# Fitting a nanobody to a helix-turn-helix protein

The surface this nanobody covers on its target, an HTH cro/C1-type domain-containing protein, combines a tyrosine-rich loop, an acidic helix, and a patch of hydrophobic and basic side chains.

Target sequence: MASLGYGYYPTHPGEVLKDELEARGISQRKFADSIGMGYSVLNEILNGRRSMTTTSALIFEAALNVPADALMRLQLKYDMQTARKNTTLADRLKKIAQTAAVL

Starting nanobody: QVQLVESGGALVQPGGSLRLSCAASGFTFSNYSMRWYRQAPGKEREWVAYIYAEINHTSYEDSVKGRFTISRDDARNTVYLQMNSLKPEDTAVYYCAKITYIGIGGRKASWGQGTQVTVSS

Structure prediction before any mutation:
């Protein structure tokens, strides 16, 4: 039986925005409308299913005053830690490092 | 084992101040964002303040903005809530929380035992 893994996951920047919207009492649908974004696209970003882009981060900064640079640092950290947990990629990187050692 | 222990709750008069502390153990404190919640009698637990681990940003529920300040001391594994200009509607049990993400869109909260704040004359 497969179970969901429990452990440390880095904060996705969407969690910061979800908390900010909750704190302001703004629904995700109303927010999506106000910034001209599709509700499903916003929902995916807020739930960590879609990466935040620099354009999206700047839009969120303009709307919510959350620093875009900070959001993008979180996205980078999330992406790097997620990629390092990928065992197929890890195997490939090991082989690359072995080849590079004889260059 | 994650442990969060809140302290500093008391009975105070309106306009007073309190500082809540939350001592954390059992995890790498500096890696995690920390939150304060509160639960008033007959109400659902509500988010009060949030301090992020990795960025310089704090967030507050509208009714506490300008009166409450969340802070953290990573060296002491402690998160604080400074509460000024207290009002009767701030009466609640205050909870410290650690949020751990568990895969896509999921998260798990670890809670402290809570500390009672009562604001009345």
């Amino acid at each position: 039986m497969a179970s969901l893994g429990y452990g440390y996951y880095p904060t996705h920047p969407g969690e910061v925005l979800k908390d900010e919207l909750e704190a302001r009492g703004i629904s995700q649908r109303k927010f999506a409308d106000s910034i001209g974004m599709g509700y499903s696209v916003l929902n995916e970003i807020l739930n960590g299913r879609r990466s935040m882009t620099t354009t999206s981060a700047l839009i969120f900064e303009a709307a919510l005053n959350v620093p875009a640079d900070a959001l993008m640092r979180l996205q980078l950290k999330y992406d790097m830690q997620t990629a390092r947990k990928n065992t197929t990629l890890a195997d490939r990187l090991k082989k690359i490092a072995q080849t590079a050692a004889v260059l | 084992q994650v442990q969060l222990v809140e302290s500093g709750g008391a009975l105070v008069q309106p306009g007073g101040s309190l500082r809540l502390s939350c001592a954390a153990s059992g995890f790498t404190f500096s890696n995690y964002s920390m939150r304060w919640y509160r639960q008033a009698p007959g109400k659902e637990r509500e988010w009060v303040a949030y301090i992020y681990a990795e960025i310089n940003h704090t967030s507050y529920e509208d009714s506490v903005k300008g009166r409450f300040t969340i802070s953290r001391d990573d060296a002491r594994n402690t998160v604080y809530l400074q509460m000024n200009s207290l009002k009767p509607e701030d009466t609640a049990v205050y909870y410290c929380a650690k949020i751990t993400y568990i895969g896509i869109g999921g998260r798990k909260a670890s809670w402290g035992q809570g500390t009672q704040v009562t604001v009345s004359s």

Every structure here is modelled, and every effect on binding is a computed judgment of the interface, not a measurement. Numbering is sequential along each chain, with no antibody scheme. All replacements are in the binder, and each trial builds on the best design so far, the baseline.

## The acidic helix and its neighbors

What does S59R do in CDR2? It ranks about the same, so serine stays. The binder's Ser59 hydrogen-bonds to target Glu20. Arginine could in principle pair with that acid, but its placement is uncertain.

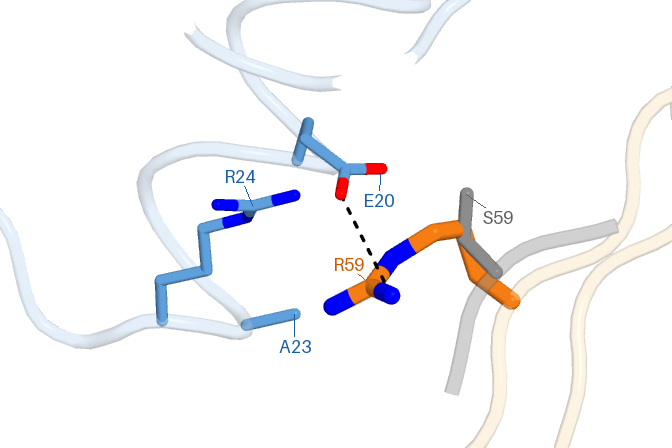
S59R near target Glu20, Ala23 and Arg24, with the old side chain gray, the new one orange and target residues blue. Each close-up shows one of several predicted models, with close polar atoms joined by dashes; the text goes by what most predictions agree on, which may be fewer bonds.

How do H57V, I102M, G103M and G105S fare together? The design ranks worse. In the baseline, His57 rests against target Val66, Ile102 and Gly103 graze target Tyr9, and Gly105 shares a backbone hydrogen bond with target Asn47. Losing two glycines may restrict CDR3, though no reliable structure shows this.

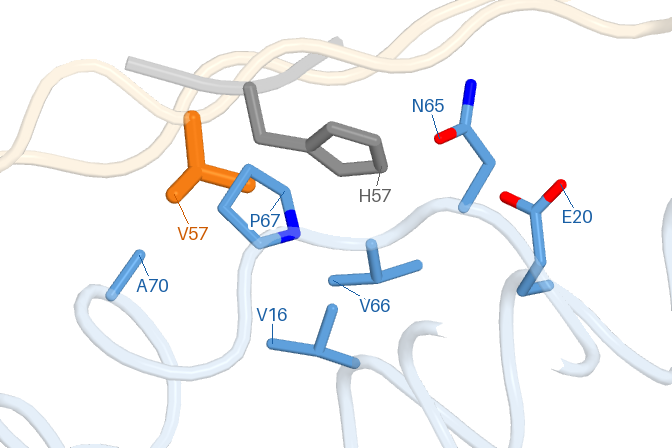
H57V beside target Val16, Glu20 and Val66.

What about Y32F, S33Y, I55T and T100L? They are predicted to impair binding. The binder's Tyr32 lies against target Tyr8, and its Ile55 against target Ala70 and Leu74. Polar threonine may suit that hydrophobic patch poorly, but the new contacts are unresolved.

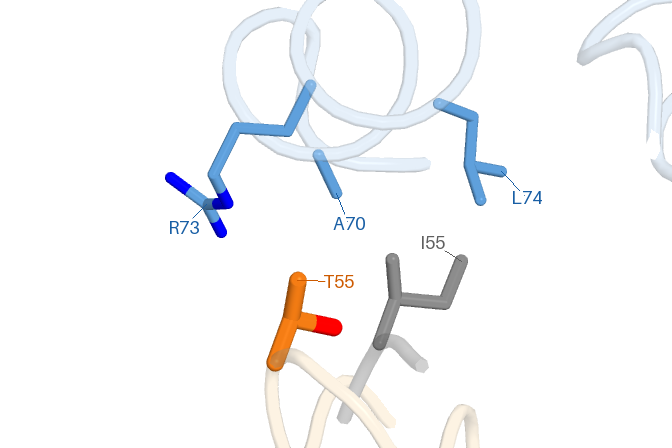
I55T near target Ala70, Arg73 and Leu74.

What follows from N31M, R35N and Y101R? The modelled interaction gets weaker. All three disturb existing contacts: binder Asn31 with target Tyr8, binder Arg35 with target Asp19, and binder Tyr101 with target Thr11 and Glu15. Any could be responsible.

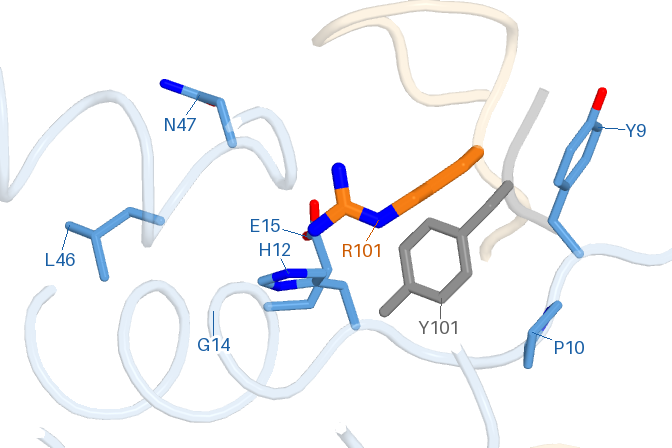
Y101R laid onto the baseline's pose, near target Tyr9, His12 and Glu15.

Where do N31M, S33R and S59W leave the design? It is inferior by the score. Two small serines, one brushing target Thr11 and one bonded to target Glu20, become bulky residues. Crowding is plausible, although the model cannot place this variant reliably.

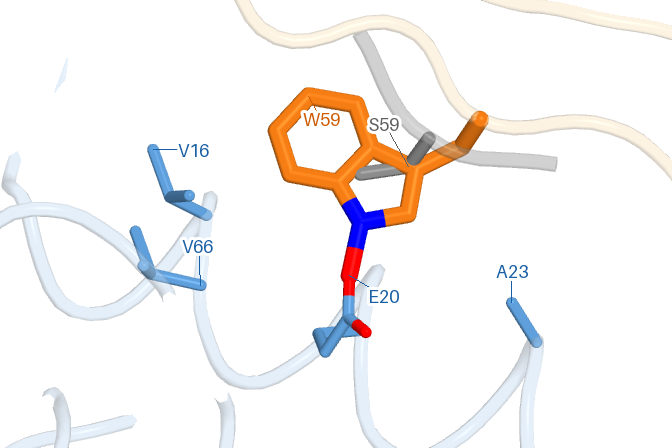
S59W among target Val16, Glu20, Ala23 and Val66.

What does R35D do alone? It is expected to reduce affinity. The binder's Arg35 forms a salt bridge with target Asp19, so reversing its charge probably turns attraction into repulsion. Loss of that bridge would also fit the earlier set containing R35N.

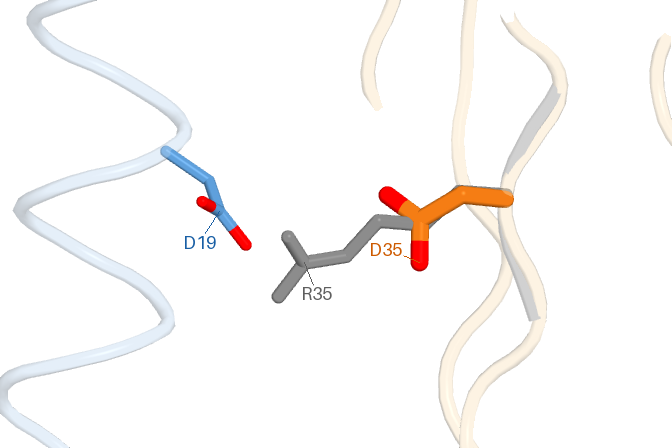
R35D laid onto the baseline's pose, opposite target Asp19.

## The hydrophobic patch and the tyrosine-rich loop

How does the interface respond to E54Q, I55L, G103I and I104Y? It ranks worse. The binder's Glu54 hydrogen-bonds to target Tyr8 and pairs with target Lys77, a salt bridge that neutral glutamine cannot keep. Exchanging the isoleucines may also upset packing against target Ala70, Leu74 and Arg49.

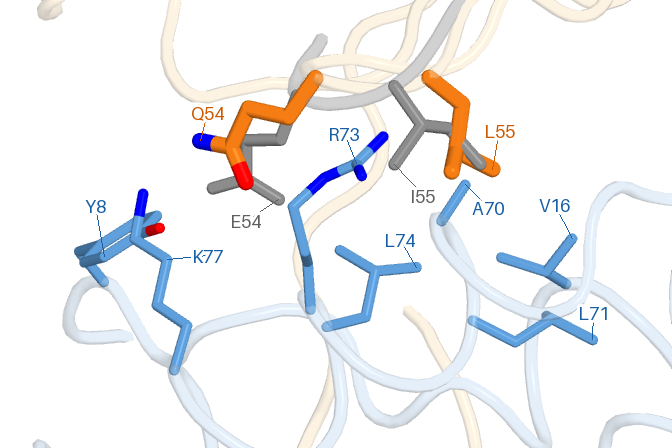
I55L and E54Q near target Tyr8, Ala70, Leu74 and Lys77.

What does S33D do in CDR1? The modelled interaction gets much stronger. Where serine only brushed target Thr11, aspartate packs against it and forms a hydrogen bond, plausibly because the longer side chain brings a good acceptor within reach. Elsewhere, binder Tyr50 and Tyr52 gain hydrogen bonds to target Glu22 and Asp19, respectively, and binder Ile104 meets target His12. S33D joins the baseline.

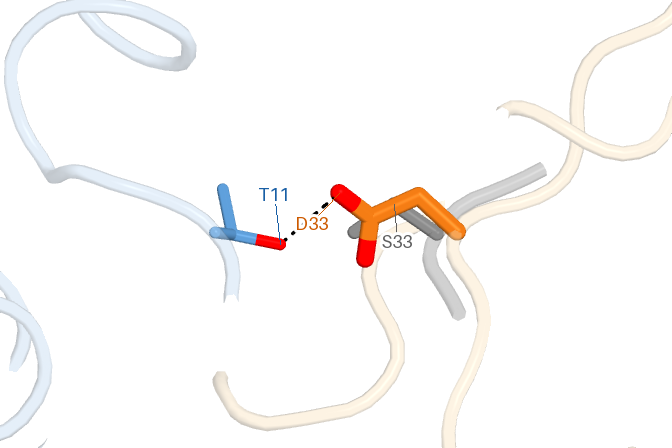
S33D beside target Thr11.

## CDR2 and the surface around target Glu20

What comes of H57N, T100N and G103R? The design ranks far worse. In this baseline, His57 hydrogen-bonds to target Glu20 and leans on target Val66, while the other two positions make little or no contact. With no dependable structure for the variant, the cause is unclear.

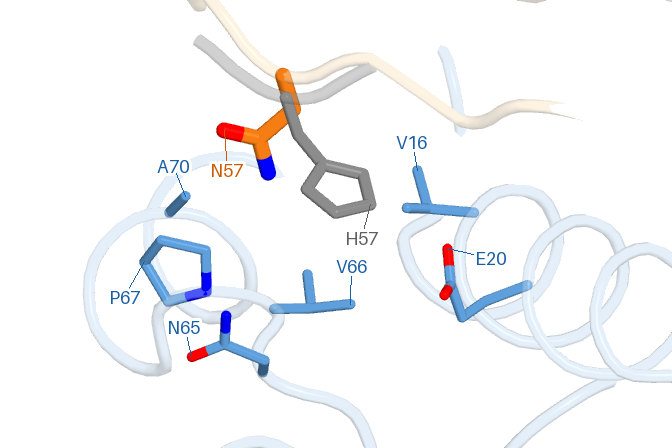
H57N laid onto the baseline's pose, near target Glu20 and Val66.

How about D33T, H57Y and A109D? They are predicted to impair binding severely. Threonine may fail to reproduce the bond between binder Asp33 and target Thr11. However, the binder also loses its His57 and gains a charge at position 109, which has no steady target contact.

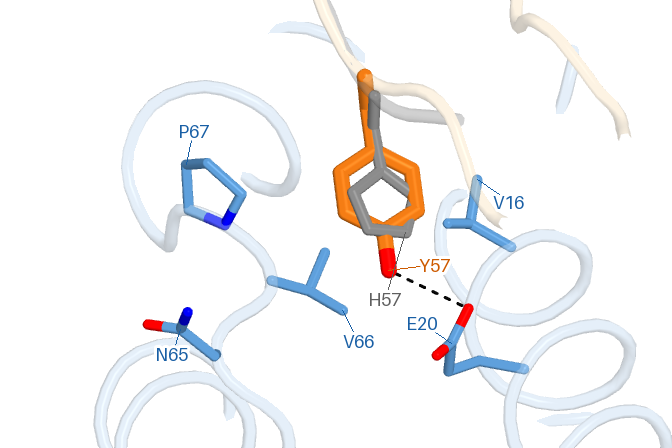
H57Y beside target Val16, Glu20, Val66 and Pro67.

What happens with H57N, S59L and T100N? This set is expected to enhance affinity, and all three enter the baseline. Binder Leu59 trades serine's hydrogen bond for packing along target Asp19, Glu20 and Ala23; even acidic residues offer carbon surface to a leucine. That seems the likeliest gain, since binder Asn57 makes only glancing contacts, Asn100 makes no steady ones, and Tyr50 loses its bond to target Glu22. Still, leucine is not tested alone.

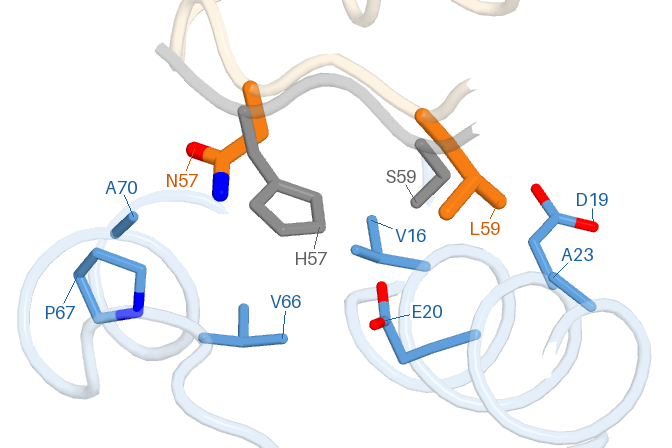
H57N and S59L near target Asp19, Glu20, Ala23 and Val66.

## Around target Glu15 and Asp19

What is the effect of Y52D, I55V, Y101W and K108T? The modelled interaction gets far weaker. The binder's Tyr52 covers target Val16 and hydrogen-bonds to target Asp19. Aspartate would remove the ring and set acid against acid, one plausible cause among the four replacements.

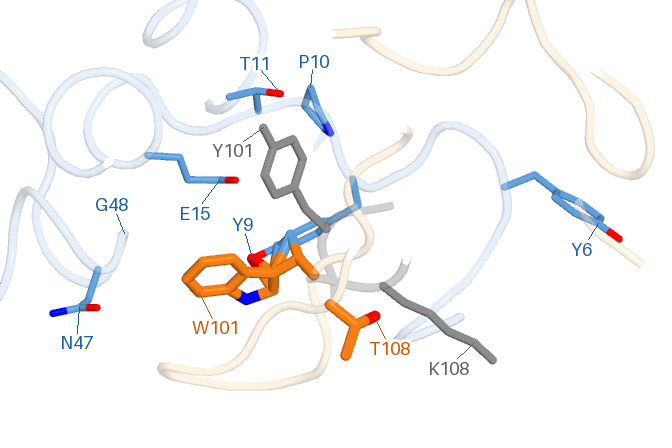
Y101W and K108T with target Tyr6, Tyr9, Thr11 and Glu15.

How do Y32L, Y101L, I104V and R107P compare? They are far inferior by the score. The binder gives up rings that contact target Tyr8, Thr11 and Glu15. Proline also cannot replace its Arg107 salt bridges to target Glu15 and Asp19, so several losses may add up.

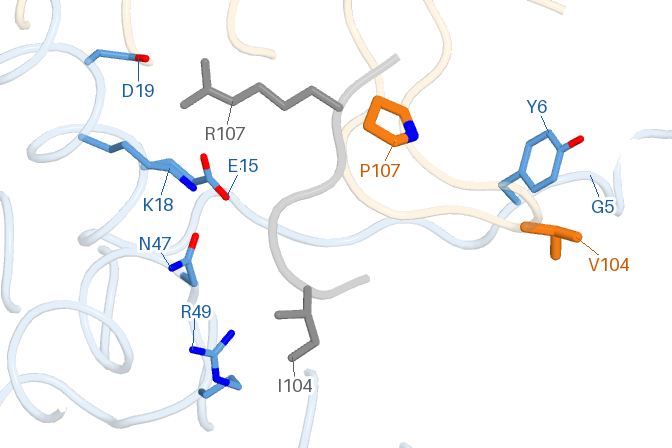
I104V and R107P laid onto the baseline's pose, near target Glu15, Asp19 and Arg49.

What do D33R, R35L, G103I and G105H bring? A large drop in affinity is expected. The glycines touch the target only lightly, whereas binder Asp33 and Arg35 hold target Thr11 and Asp19. Removing both polar anchors could explain the result, though the new arrangement is uncertain.

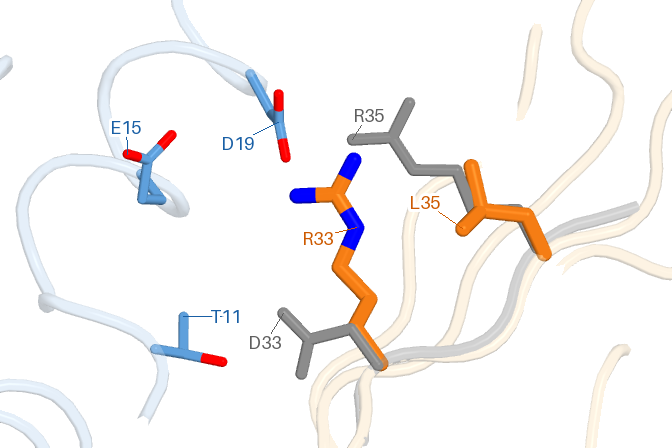
D33R and R35L laid onto the baseline's pose, near target Thr11, Glu15 and Asp19.

Where do N57Y, L59S and R107K lead? The design ranks worse. Binder Tyr57 packs against target Val16, Val66 and Pro67 and hydrogen-bonds to target Glu20. Serine regains its own bond to that acid, but leucine's packing disappears. Meanwhile, binder Lys107 bridges only to target Glu15 and sits near the like charge of target Lys18. These costs may outweigh the ring's contacts.

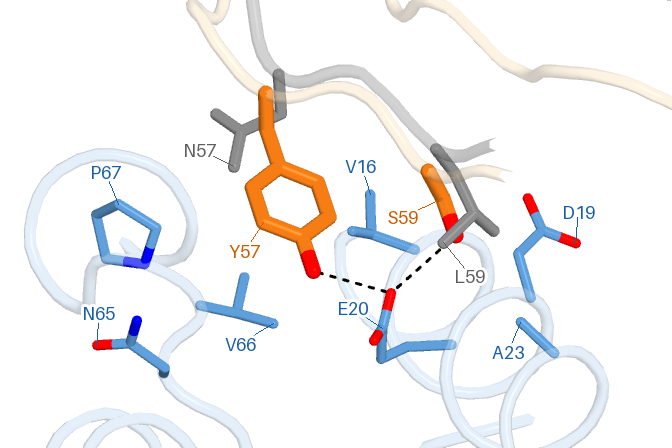
N57Y and L59S beside target Val16, Glu20, Ala23 and Val66.

What about D33R, N57L, Y101F and R107A? The modelled interaction weakens sharply, leaving no trustworthy geometry. Alanine cannot form salt bridges with target Glu15 and Asp19, and arginine may be too large for the spot beside target Thr11.

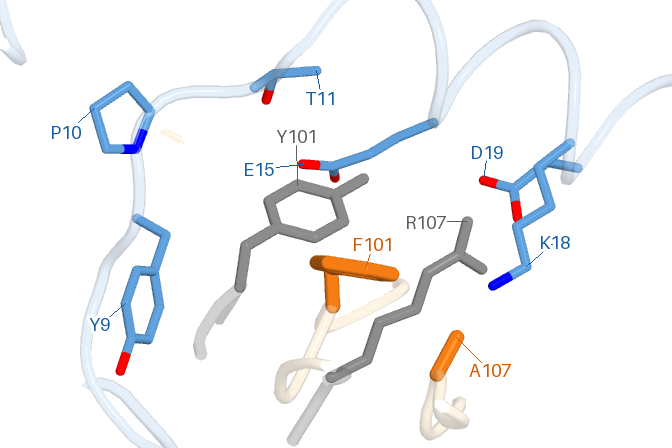
Y101F and R107A near target Thr11, Glu15 and Asp19.

## CDR3 and its partners in CDR2

How do Y101F, I104W and R107K fare? The ranking is essentially unchanged, and the baseline stays. Binder Phe101 keeps the packing against target Thr11 and Glu15, suggesting that the ring matters more than the hydroxyl. Binder Trp104 only skims target Arg49 and Lys107 loses the bridge to target Asp19, with no evident net cost.

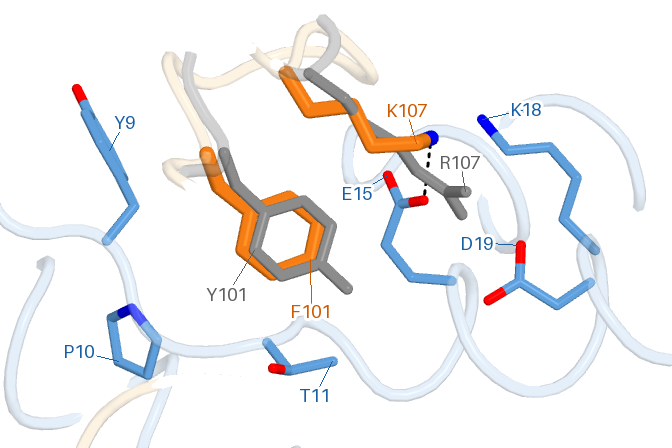
Y101F and R107K near target Thr11, Glu15, Lys18 and Asp19.

What results from N57Y, G103R, R107K and A109P? They are predicted to improve binding, and all four carry forward. Binder Tyr57 again covers target Val16, Val66 and Pro67 and bonds to target Glu20, now with the binder's Leu59 retained. Binder Arg103 and Ile102 settle against target Tyr9 and Tyr6, respectively, while Lys107 bridges to both target Glu15 and Asp19. The proline makes no steady contact but might shape the loop. No single replacement can take the credit.

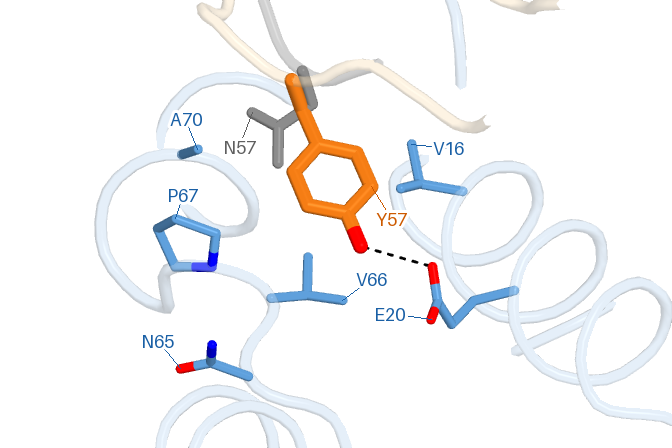
N57Y among target Val16, Glu20, Val66 and Pro67.

What do Y52N, L59K, Y101L and R103W do? The design ranks far worse. Each replaces a side chain that packs against the target's acidic helix or tyrosine-rich loop. Losing two tyrosines and a leucine may break up that fit, but the new contacts cannot be read with confidence.

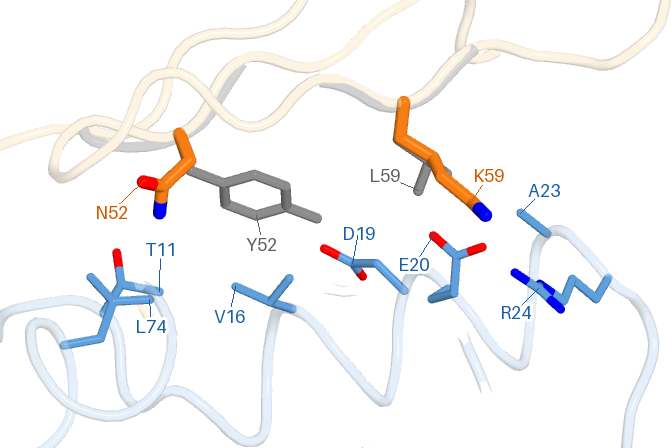
L59K and Y52N laid onto the baseline's pose, near target Val16, Asp19, Glu20 and Ala23.

## The whole interface

The best design carries S33D, H57Y, S59L, T100N, G103R, R107K and A109P. It ranks far better than the start, and its interface is predicted with confidence.

Final nanobody: QVQLVESGGALVQPGGSLRLSCAASGFTFSNYDMRWYRQAPGKEREWVAYIYAEINYTLYEDSVKGRFTISRDDARNTVYLQMNSLKPEDTAVYYCAKINYIRIGGKKPSWGQGTQVTVSS

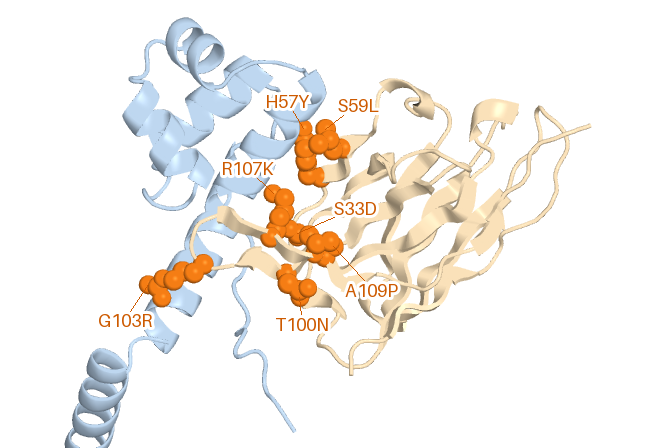
The final complex, with the target pale blue, the binder pale orange and side chains that differ from the start as orange spheres.

The predictions most clearly favor aspartate at binder position 33, hydrogen-bonded to target Thr11. They also favor positive charge facing the acidic helix: binder Arg35 for target Asp19, and arginine or lysine at 107 for target Glu15 and Asp19.

The packing preferences are less certain because they come from combined replacements. On the binder, they point to tyrosines at 52 and 57, which both pack and hydrogen-bond, leucine at 59, and an aromatic ring at 101. Binder Tyr32, Ile102 and Arg103 cover the target's loop tyrosines, Ile55 meets its hydrophobic patch, and Glu54 pairs with target Lys77.

The modelled results argue against acids facing target Asp19, bulky residues at binder position 33, and sets that strip away the binder's interface rings or its charge at 107.